A phenylalanine on a loop, right beside a proline, is the most distinctive residue of this binding site. The target is a bacterial DNA-binding protein of the MmcQ/YjbR family, and the rest of the site mixes strands and loops bearing hydrophobic side chains and lysines.

Target sequence: MNYDSLCKYLEAKPDSRRDMPFGADTLVFKVMGKIFALVAWQADPLTVNLKVDPVEALFLRKQYPAVMAGYHMNKKHWNTVTLDGSIPDAEIQRMIDDSYGLVVKGLSKAQQDRLRMMGWMDDEA

The starting binder, a 120-residue nanobody: EVQLVESGGGLVQPGGSLTLSCAASGSFSSIYMAAWYRQAPGKKRELVAEIGGDGSTNYMDSVKGRFTISRDNAKNSVYLQMNSLRAEDTAVYYCAALLLSSSGDLTLHWGQGTLVTVSS

Backbone model:
């Protein structure tokens, strides 16, 4: 998964907002003010930080050498995924979907209802 | 409720120095990343300096060697030391931060701004 395809997938999430608040180094994607992905777009290979269930985080880190505890983040709730070609695109997309879903499930019911009207599919993985 | 509050702005002569402070308050665990922006009248907001969670820093070209960003995690504060100030540094300065909650939520916050005027 390259930069263009990663950004297109992230931007396609319901009500996804792209921002680069911190210079040229970190691109963020938000839903209702909460970040669900951070992209180190100048890194080679490219990396993305994603929110993750703490138990699933441990399984993913064991399964994929390219998945590590969130770099300079809360290691319990965030993973850093290196897009070096070792992880199938479908698995990266599933990790993105899971991150987005975790963030949305932490929003108010009113916010979740607005996202359902925009196409968010609750409980989909 | 999370708030970022800037302080330290004011009127200073060319060649002078100011220290801007940004204090984060409210319910959060840590500051993941922080930055200072500025906006002069009639101009676009521009990134001045940023500091990452690893302590790495980045600066716009026109302030390199004159400005220093730093952070004090124990005080949940971010600082901008501005030396050798020039008239072109006159702007409203804004603090921005990515704050991390104990539940792992990551949110972007902006301060209200503090005015820096460099004038003789």
């Amino acid at each position: 998964m390259n930069y263009d395809s990663l950004c297109k997938y992230l931007e396609a999430k319901p009500d996804s907002r792209r921002d680069m608040p911190f210079g040229a180094d970190t691109l963020v994607f938000k839903v209702m003010g909460k970040i669900f992905a951070l992209v180190a777009w100048q890194a080679d290979p490219l990396t993305v930080n994603l929110k993750v269930d703490p138990v699933e985080a441990l399984f993913l880190r064991k399964q994929y050498p390219a998945v590590m505890a969130g770099y300079h983040m809360n290691k319990k709730h965030w993973n850093t995924v290196t897009l070096d070609g070792s992880i199938p695109d479908a698995e990266i997309q599933r990790m993105i979907d899971d991150s987005y879903g975790l963030v949305v499930k932490g929003l108010s019911k009113a916010q979740q209802d607005r996202l359902r009207m925009m196409g968010w599919m609750d409980d989909e993985a | 409720e999370v708030q970022l509050v800037e302080s330290g702005g004011g009127l200073v002569q060319p060649g002078g120095s100011l220290t801007l402070s940004c204090a984060a308050s409210g319910s959060f665990s840590s500051i993941y990343m922080a930055a200072w922006y500025r906006q002069a009248p009639g101009k676009k907001r521009e990134l001045v300096a940023e500091i990452g969670g690893d302590g790495s820093t980045n600066y716009m070209d026109s302030v390199k060697g004159r400005f220093t960003i730093s952070r004090d995690n124990a005080k949940n504060s971010v600082y901008l030391q501005m030396n050798s100030l020039r008239a072109e540094d006159t702007a409203v300065y804004y603090c921005a931060a990515l704050l991390l909650s104990s539940s792992g939520d990551l949110t972007l916050h902006w301060g209200q701004g503090t005015l820096v005027t460099v004038s003789s």

Every structure and outcome here is a prediction, with no measured affinity behind it. Numbering runs sequentially along each chain rather than following an antibody scheme.

That phenylalanine is target F22, and the binder initially surrounds it with M33, A35, E50, L98 and L108. The binder's CDR3 also runs along the target strand carrying K34 and I35. Each design makes replacements in the running best, which at first is the starting binder.

Q: Binder D54, in CDR2, rests against target H72. Does D54→E improve the fit?

A: No, predicted binding is about the same, and the running best stays. E54 still rests on H72, suggesting that this spot accepts either length of acidic side chain.

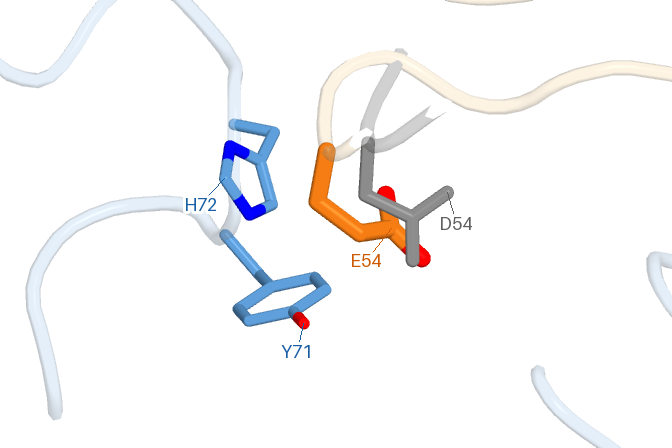
D54→E beside target Y71 and H72, with the old side chain in gray, the new one in orange and target residues in blue. Only one of the repeated predictions is pictured each time, with dashes for its possible hydrogen bonds; a bond that most other predictions lack is treated as absent in the text.

Q: Binder A34 in CDR1 grazes target F22, while S102 in CDR3 grazes target N74 and H77. How would A34→F + S102→Q fare against the running best?

A: Likely worse, so neither is kept. The complex cannot be modelled with confidence, which leaves no new contacts to read and no way to divide the blame.

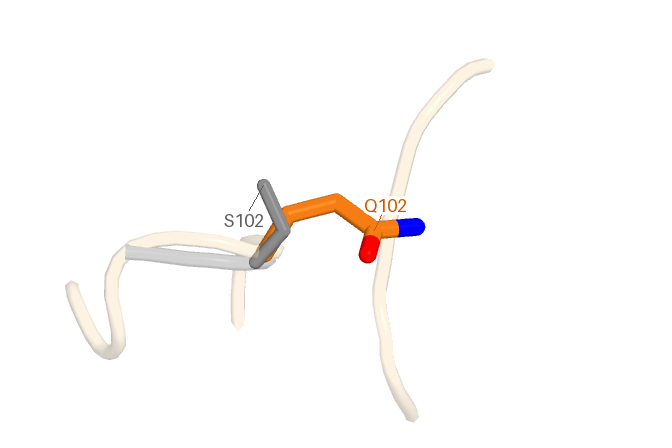
S102→Q, with no target residue near enough to draw.

Q: Is binding lost with A34→L alone, at that same position on the fringe of target F22?

A: Yes, predicted binding declines, and A34 stays. Again no reliable bound arrangement emerges. This position usually faces a nanobody's core, so a larger side chain may disturb the neighbors that hold F22.

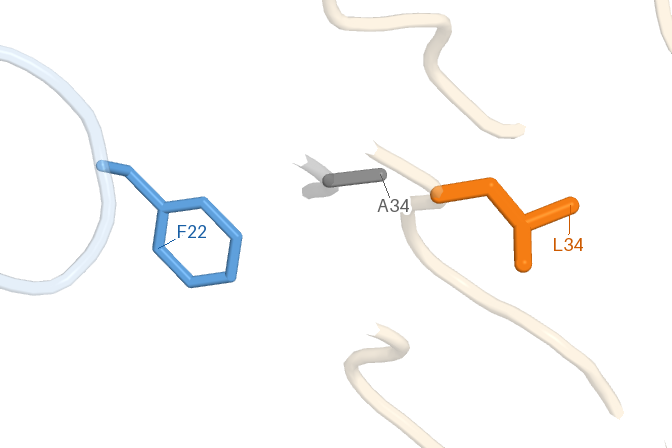
A34→L, shown with target F22.

Q: Binder A96, at the base of CDR3, only brushes target F22. Does A96→V improve complementarity?

A: Yes, predicted binding improves, and this becomes the running best. V96 lightly touches target P21 as well as F22. Elsewhere, hydrogen bonds appear from binder Y32 to target N49 and from binder N58 to target D25. With so little direct contact, valine may help by filling space and settling the surrounding loops.

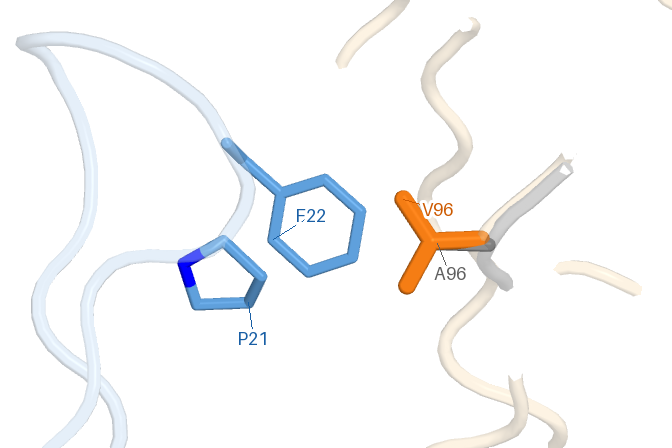
A96→V, shown with target P21 and F22.

Q: Binder V96 now skims target P21 and F22, and S102 skims target N74 and H77. Were the binder to carry V96→K + S102→N, how would it fare?

A: Likely on par with the running best, which is retained. K96 lies against P21 and F22 and hydrogen-bonds to the P21 backbone, while N102 stays peripheral. The backbone of binder S103 gains a hydrogen bond to target K51, but binder N58 loses its bond to target D25. The gains and losses may simply cancel.

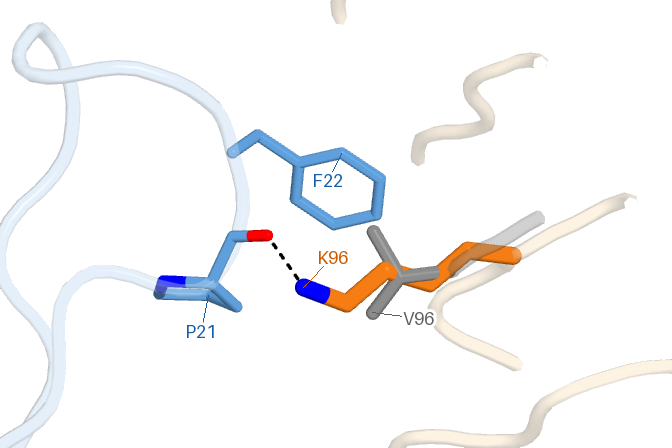
V96→K, shown with target P21 and F22.

Q: Binder Y32 contacts target L38, H72 and M73 and hydrogen-bonds to N49, while binder D54 leans on target Y71 and H72. Is binding lost with Y32→H + D54→G?

A: No, it is predicted to hold about level, and the running best is unchanged. H32 keeps the M73 contact and hydrogen-bonds to the H72 backbone. G54 hardly reaches H72, and the bond from binder N58 to target D25 disappears. This edge of the interface seems to accept more than one arrangement.

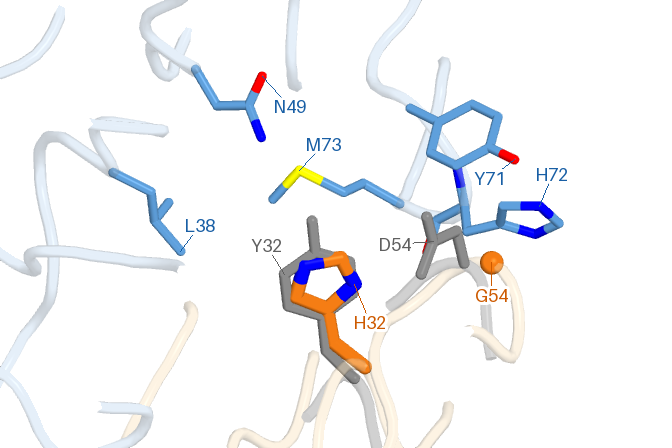
Y32→H + D54→G, with target L38, N49, Y71, H72 and M73.

Q: Binder A34 still makes only glancing contact with target F22. Does A34→Y improve the fit?

A: No, predicted binding is far worse, and the design is dropped. As with phenylalanine and leucine here, no dependable complex is found. Bulk is what these residues share, so lack of room is the likely problem.

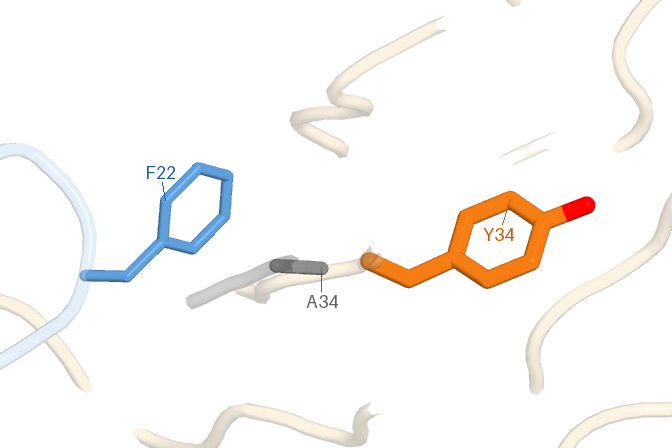
A34→Y, shown with target F22.

Q: Binder E50 touches target F22 and hydrogen-bonds to the G23 backbone, but sits near the like charge of target D25. Binder L106 pairs its backbone with target I35 and nestles against I35, L38 and W78. How would E50→W + L106→M fare?

A: Likely better, and both carry forward into the running best. W50 lies against F22 and M106 keeps the leucine's contacts, although binder Y32 and N58 lose their hydrogen bonds to target N49 and D25. Trading charge repulsion for an aromatic partner to F22 is a plausible benefit, but methionine's flexibility could also contribute.

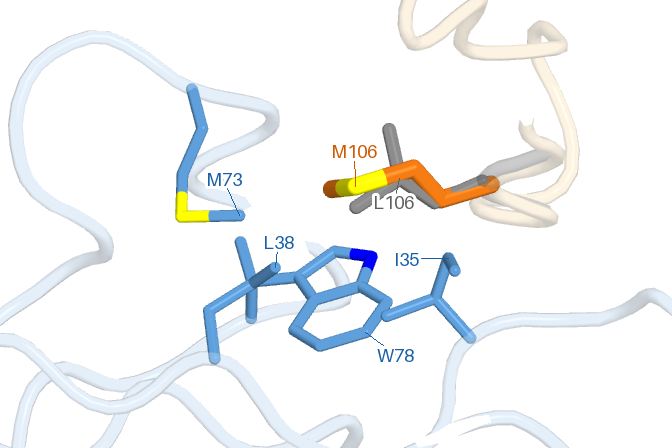
L106→M among target I35, L38, M73 and W78.

Q: Binder M33 contacts target F22, and binder L108 contacts both P21 and F22. Is binding lost with M33→V + L108→Y?

A: Yes, predicted binding falls sharply, and neither is kept. V33 still touches F22, but Y108 leaves it, lying against target P21 and K30 and hydrogen-bonding to D19 and K30. Binder Y32 also loses target L38, and binder L100 loses target M73. The new polar bonds apparently cannot repay the lost hydrophobic contact, though either replacement could be responsible.

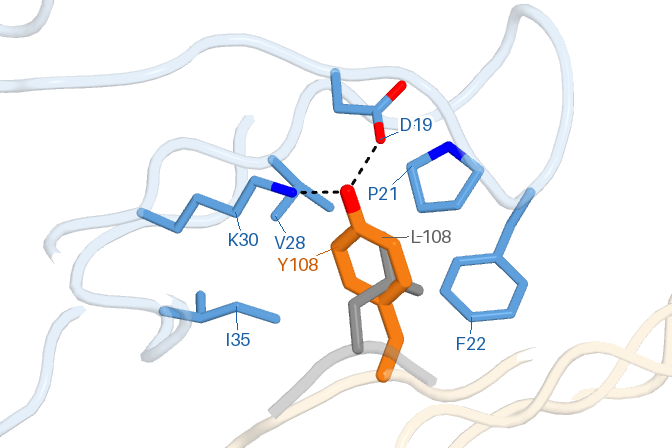
L108→Y, with target D19, P21, F22, V28, K30 and I35.

Q: Binder M106 reaches target I35, L38 and W78. Does M106→V improve complementarity?

A: No, modelled binding worsens, so methionine stays. V106 keeps the backbone pairing and its contacts with I35 and W78, but misses L38. The backbone of binder G53 gains a hydrogen bond to target H72. Valine's short, branched shape probably covers this hydrophobic patch less well.

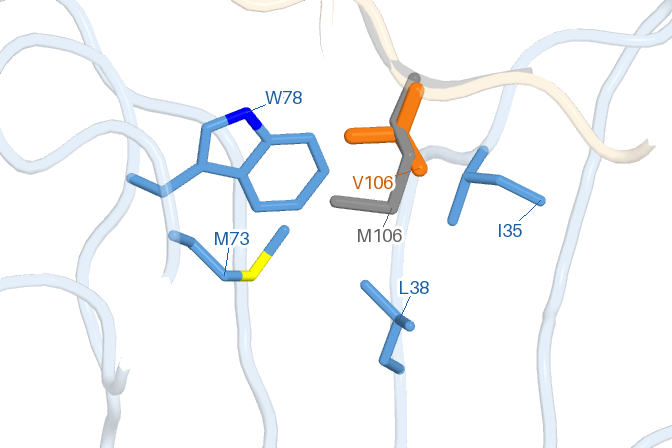
M106→V among target I35, L38, M73 and W78.

Q: With binder M106 still on that patch, how would M106→I compare with the running best?

A: Likely worse, and it is set aside. I106 keeps the backbone pairing and touches target I35 and W78, but it too misses L38. Binder Y32, L100 and L108 lose target L38, M73 and F22, respectively. Leucine is the same size and does reach L38, so branching right next to the backbone, shared by isoleucine and valine, looks like the drawback.

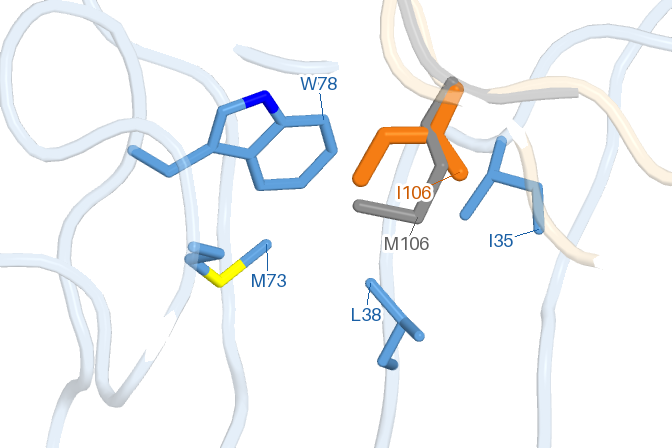
M106→I among target I35, L38, M73 and W78.

Q: Binder S30 in CDR1 has no consistent contact with the target, and S103 in CDR3 only brushes target K51 and H77. Is binding lost with S30→L + S103→Q?

A: No, a gain is predicted, making this the running best. L30 remains uninvolved and Q103 remains marginal. The backbone of binder S102 gains a hydrogen bond to target N74, while binder Y32 loses target L38 and binder D105 sits less closely against target K34. These contacts do not clearly explain the improvement.

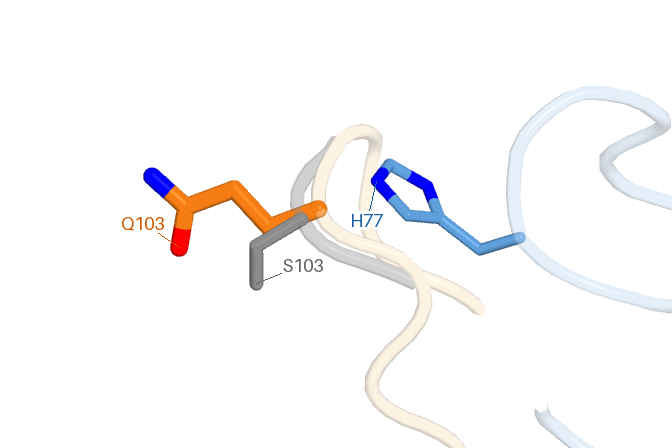
S103→Q, shown with target H77.

Q: Binder A35 sits against target F22. In the running best, binder W50 covers target F22 and G23 and hydrogen-bonds to D25 and the F22 backbone. Does A35→I + W50→Y improve the fit?

A: No, predicted binding is much worse, and both are discarded. Each new residue touches F22, and Y50 also touches D25, but the tryptophan's hydrogen bonds are gone. Contacts shift elsewhere too, with binder Y32 regaining target L38 but losing a bond to the target Y71 backbone. Isoleucine may crowd F22, tyrosine may fit the loop poorly, or both.

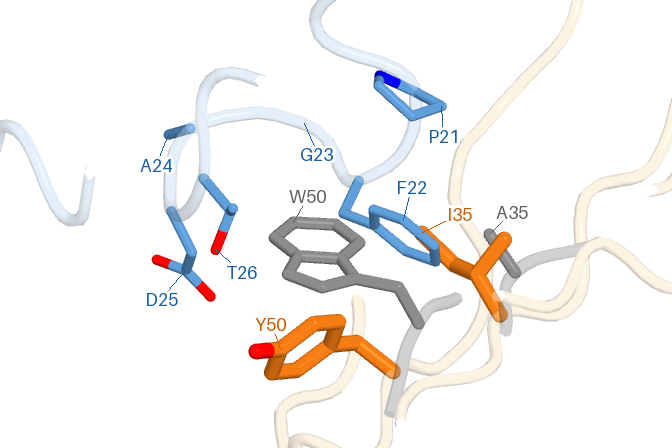
A35→I + W50→Y along the target loop from P21 to T26.

Q: Binder N58 currently hydrogen-bonds to target D25, and binder L100 rests on target M73 and N74. How would N58→D + L100→F fare?

A: Likely worse than the running best, which stands. D58 has no lasting target contact. F100 adds target W78 to the leucine's contacts, while binder S102 loses its bond to target N74. An acid near D25 is a reasonable suspect, although its effect cannot be separated from the phenylalanine's.

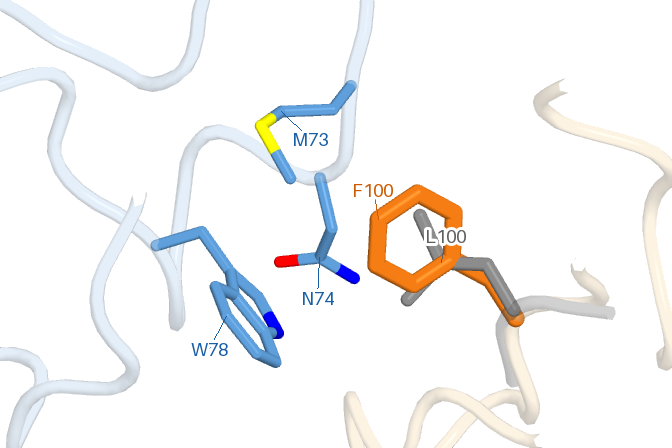
L100→F, with target M73, N74 and W78.

Q: Binder W50 engages target F22, G23 and D25, while binder D105 forms salt bridges with target K34 and K51. Is binding lost with W50→E + D105→S?

A: Yes, computed binding declines, and the pair is not kept. E50 touches F22 and bonds to the G23 backbone again, but brings its negative charge back near D25. S105 offers just a hydrogen bond to K34. Both replacements plausibly weaken the charge match.

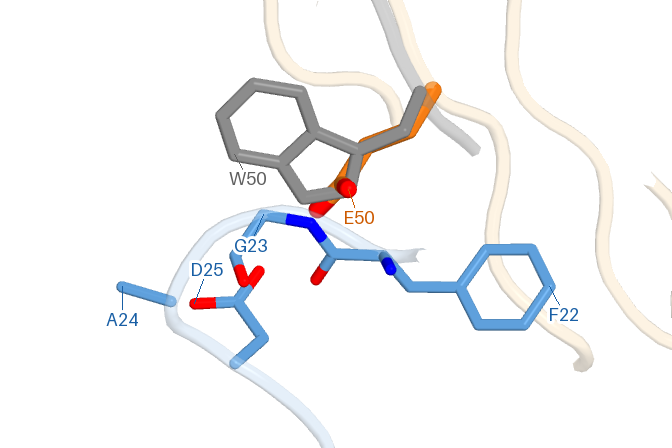
W50→E, with target F22, G23, A24 and D25.

Q: Binder L108 lies against target P21 and F22. Does L108→F improve complementarity?

A: No, predicted binding worsens greatly, and leucine stays. F108 touches the same residues, so the contacts alone do not explain the drop. Together with the earlier design carrying tyrosine here, it suggests that a rigid aromatic ring fits this space badly.

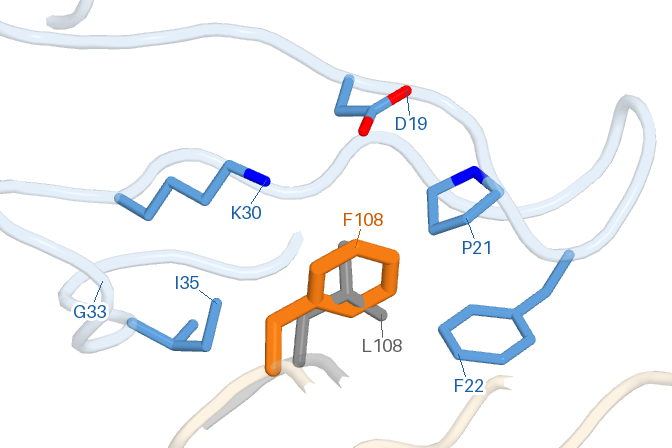
L108→F, with target D19, P21, F22, K30, G33 and I35.

Q: Binder G104 hydrogen-bonds through its backbone to target W78. Were the binder to carry G104→P, how would it fare?

A: Likely far worse, so glycine remains. P104 keeps that bond and adds contact with target K51, N74 and H77. Among other shifts, binder S102 loses its bond to target N74 and binder D54 loses target H72. Glycine allows backbone angles that proline cannot adopt, so strain in CDR3 may outweigh the added contact.

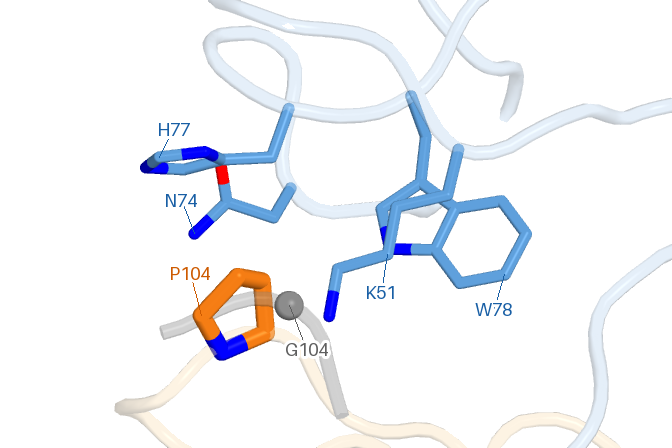
G104→P, with target K51, N74, H77 and W78.

The best design overall carries S30→L + E50→W + A96→V + S103→Q + L106→M. It is predicted to bind far better than the starting binder, and its interface is modelled with confidence.

Final sequence: EVQLVESGGGLVQPGGSLTLSCAASGSFSLIYMAAWYRQAPGKKRELVAWIGGDGSTNYMDSVKGRFTISRDNAKNSVYLQMNSLRAEDTAVYYCVALLLSSQGDMTLHWGQGTLVTVSS

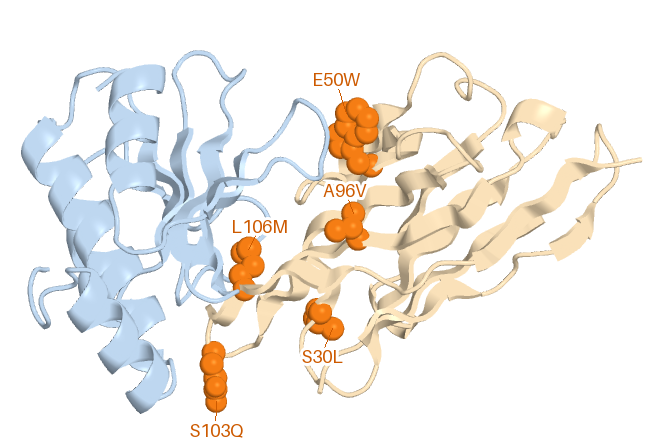
The whole final complex, with the target in pale blue, the binder in pale orange and side chains that differ from the start as orange spheres.

The predictions favor a snug hydrophobic enclosure for target F22, built from binder M33, A35, W50, L98 and L108, with V96 at its margin and Y37 bonding to the target P21 backbone. Near target D25, they lean toward neutral hydrogen-bond donors such as binder W50 and N58, though these positions only ever change alongside others.

Along CDR3, the favored binder has a flexible glycine at 104, an acid at 105 facing target K34 and K51, and a side chain such as methionine at 106 that reaches target L38 while its backbone pairs with target I35. Binder positions 32 and 54, near target H72, appear more forgiving.

The predictions argue against bulk at binder position 34, aromatic rings at 108, valine or isoleucine at 106, proline at 104 and, less certainly, acids near target D25. Extra contacts alone are a poor guide, since several designs gain them and are still predicted to bind worse.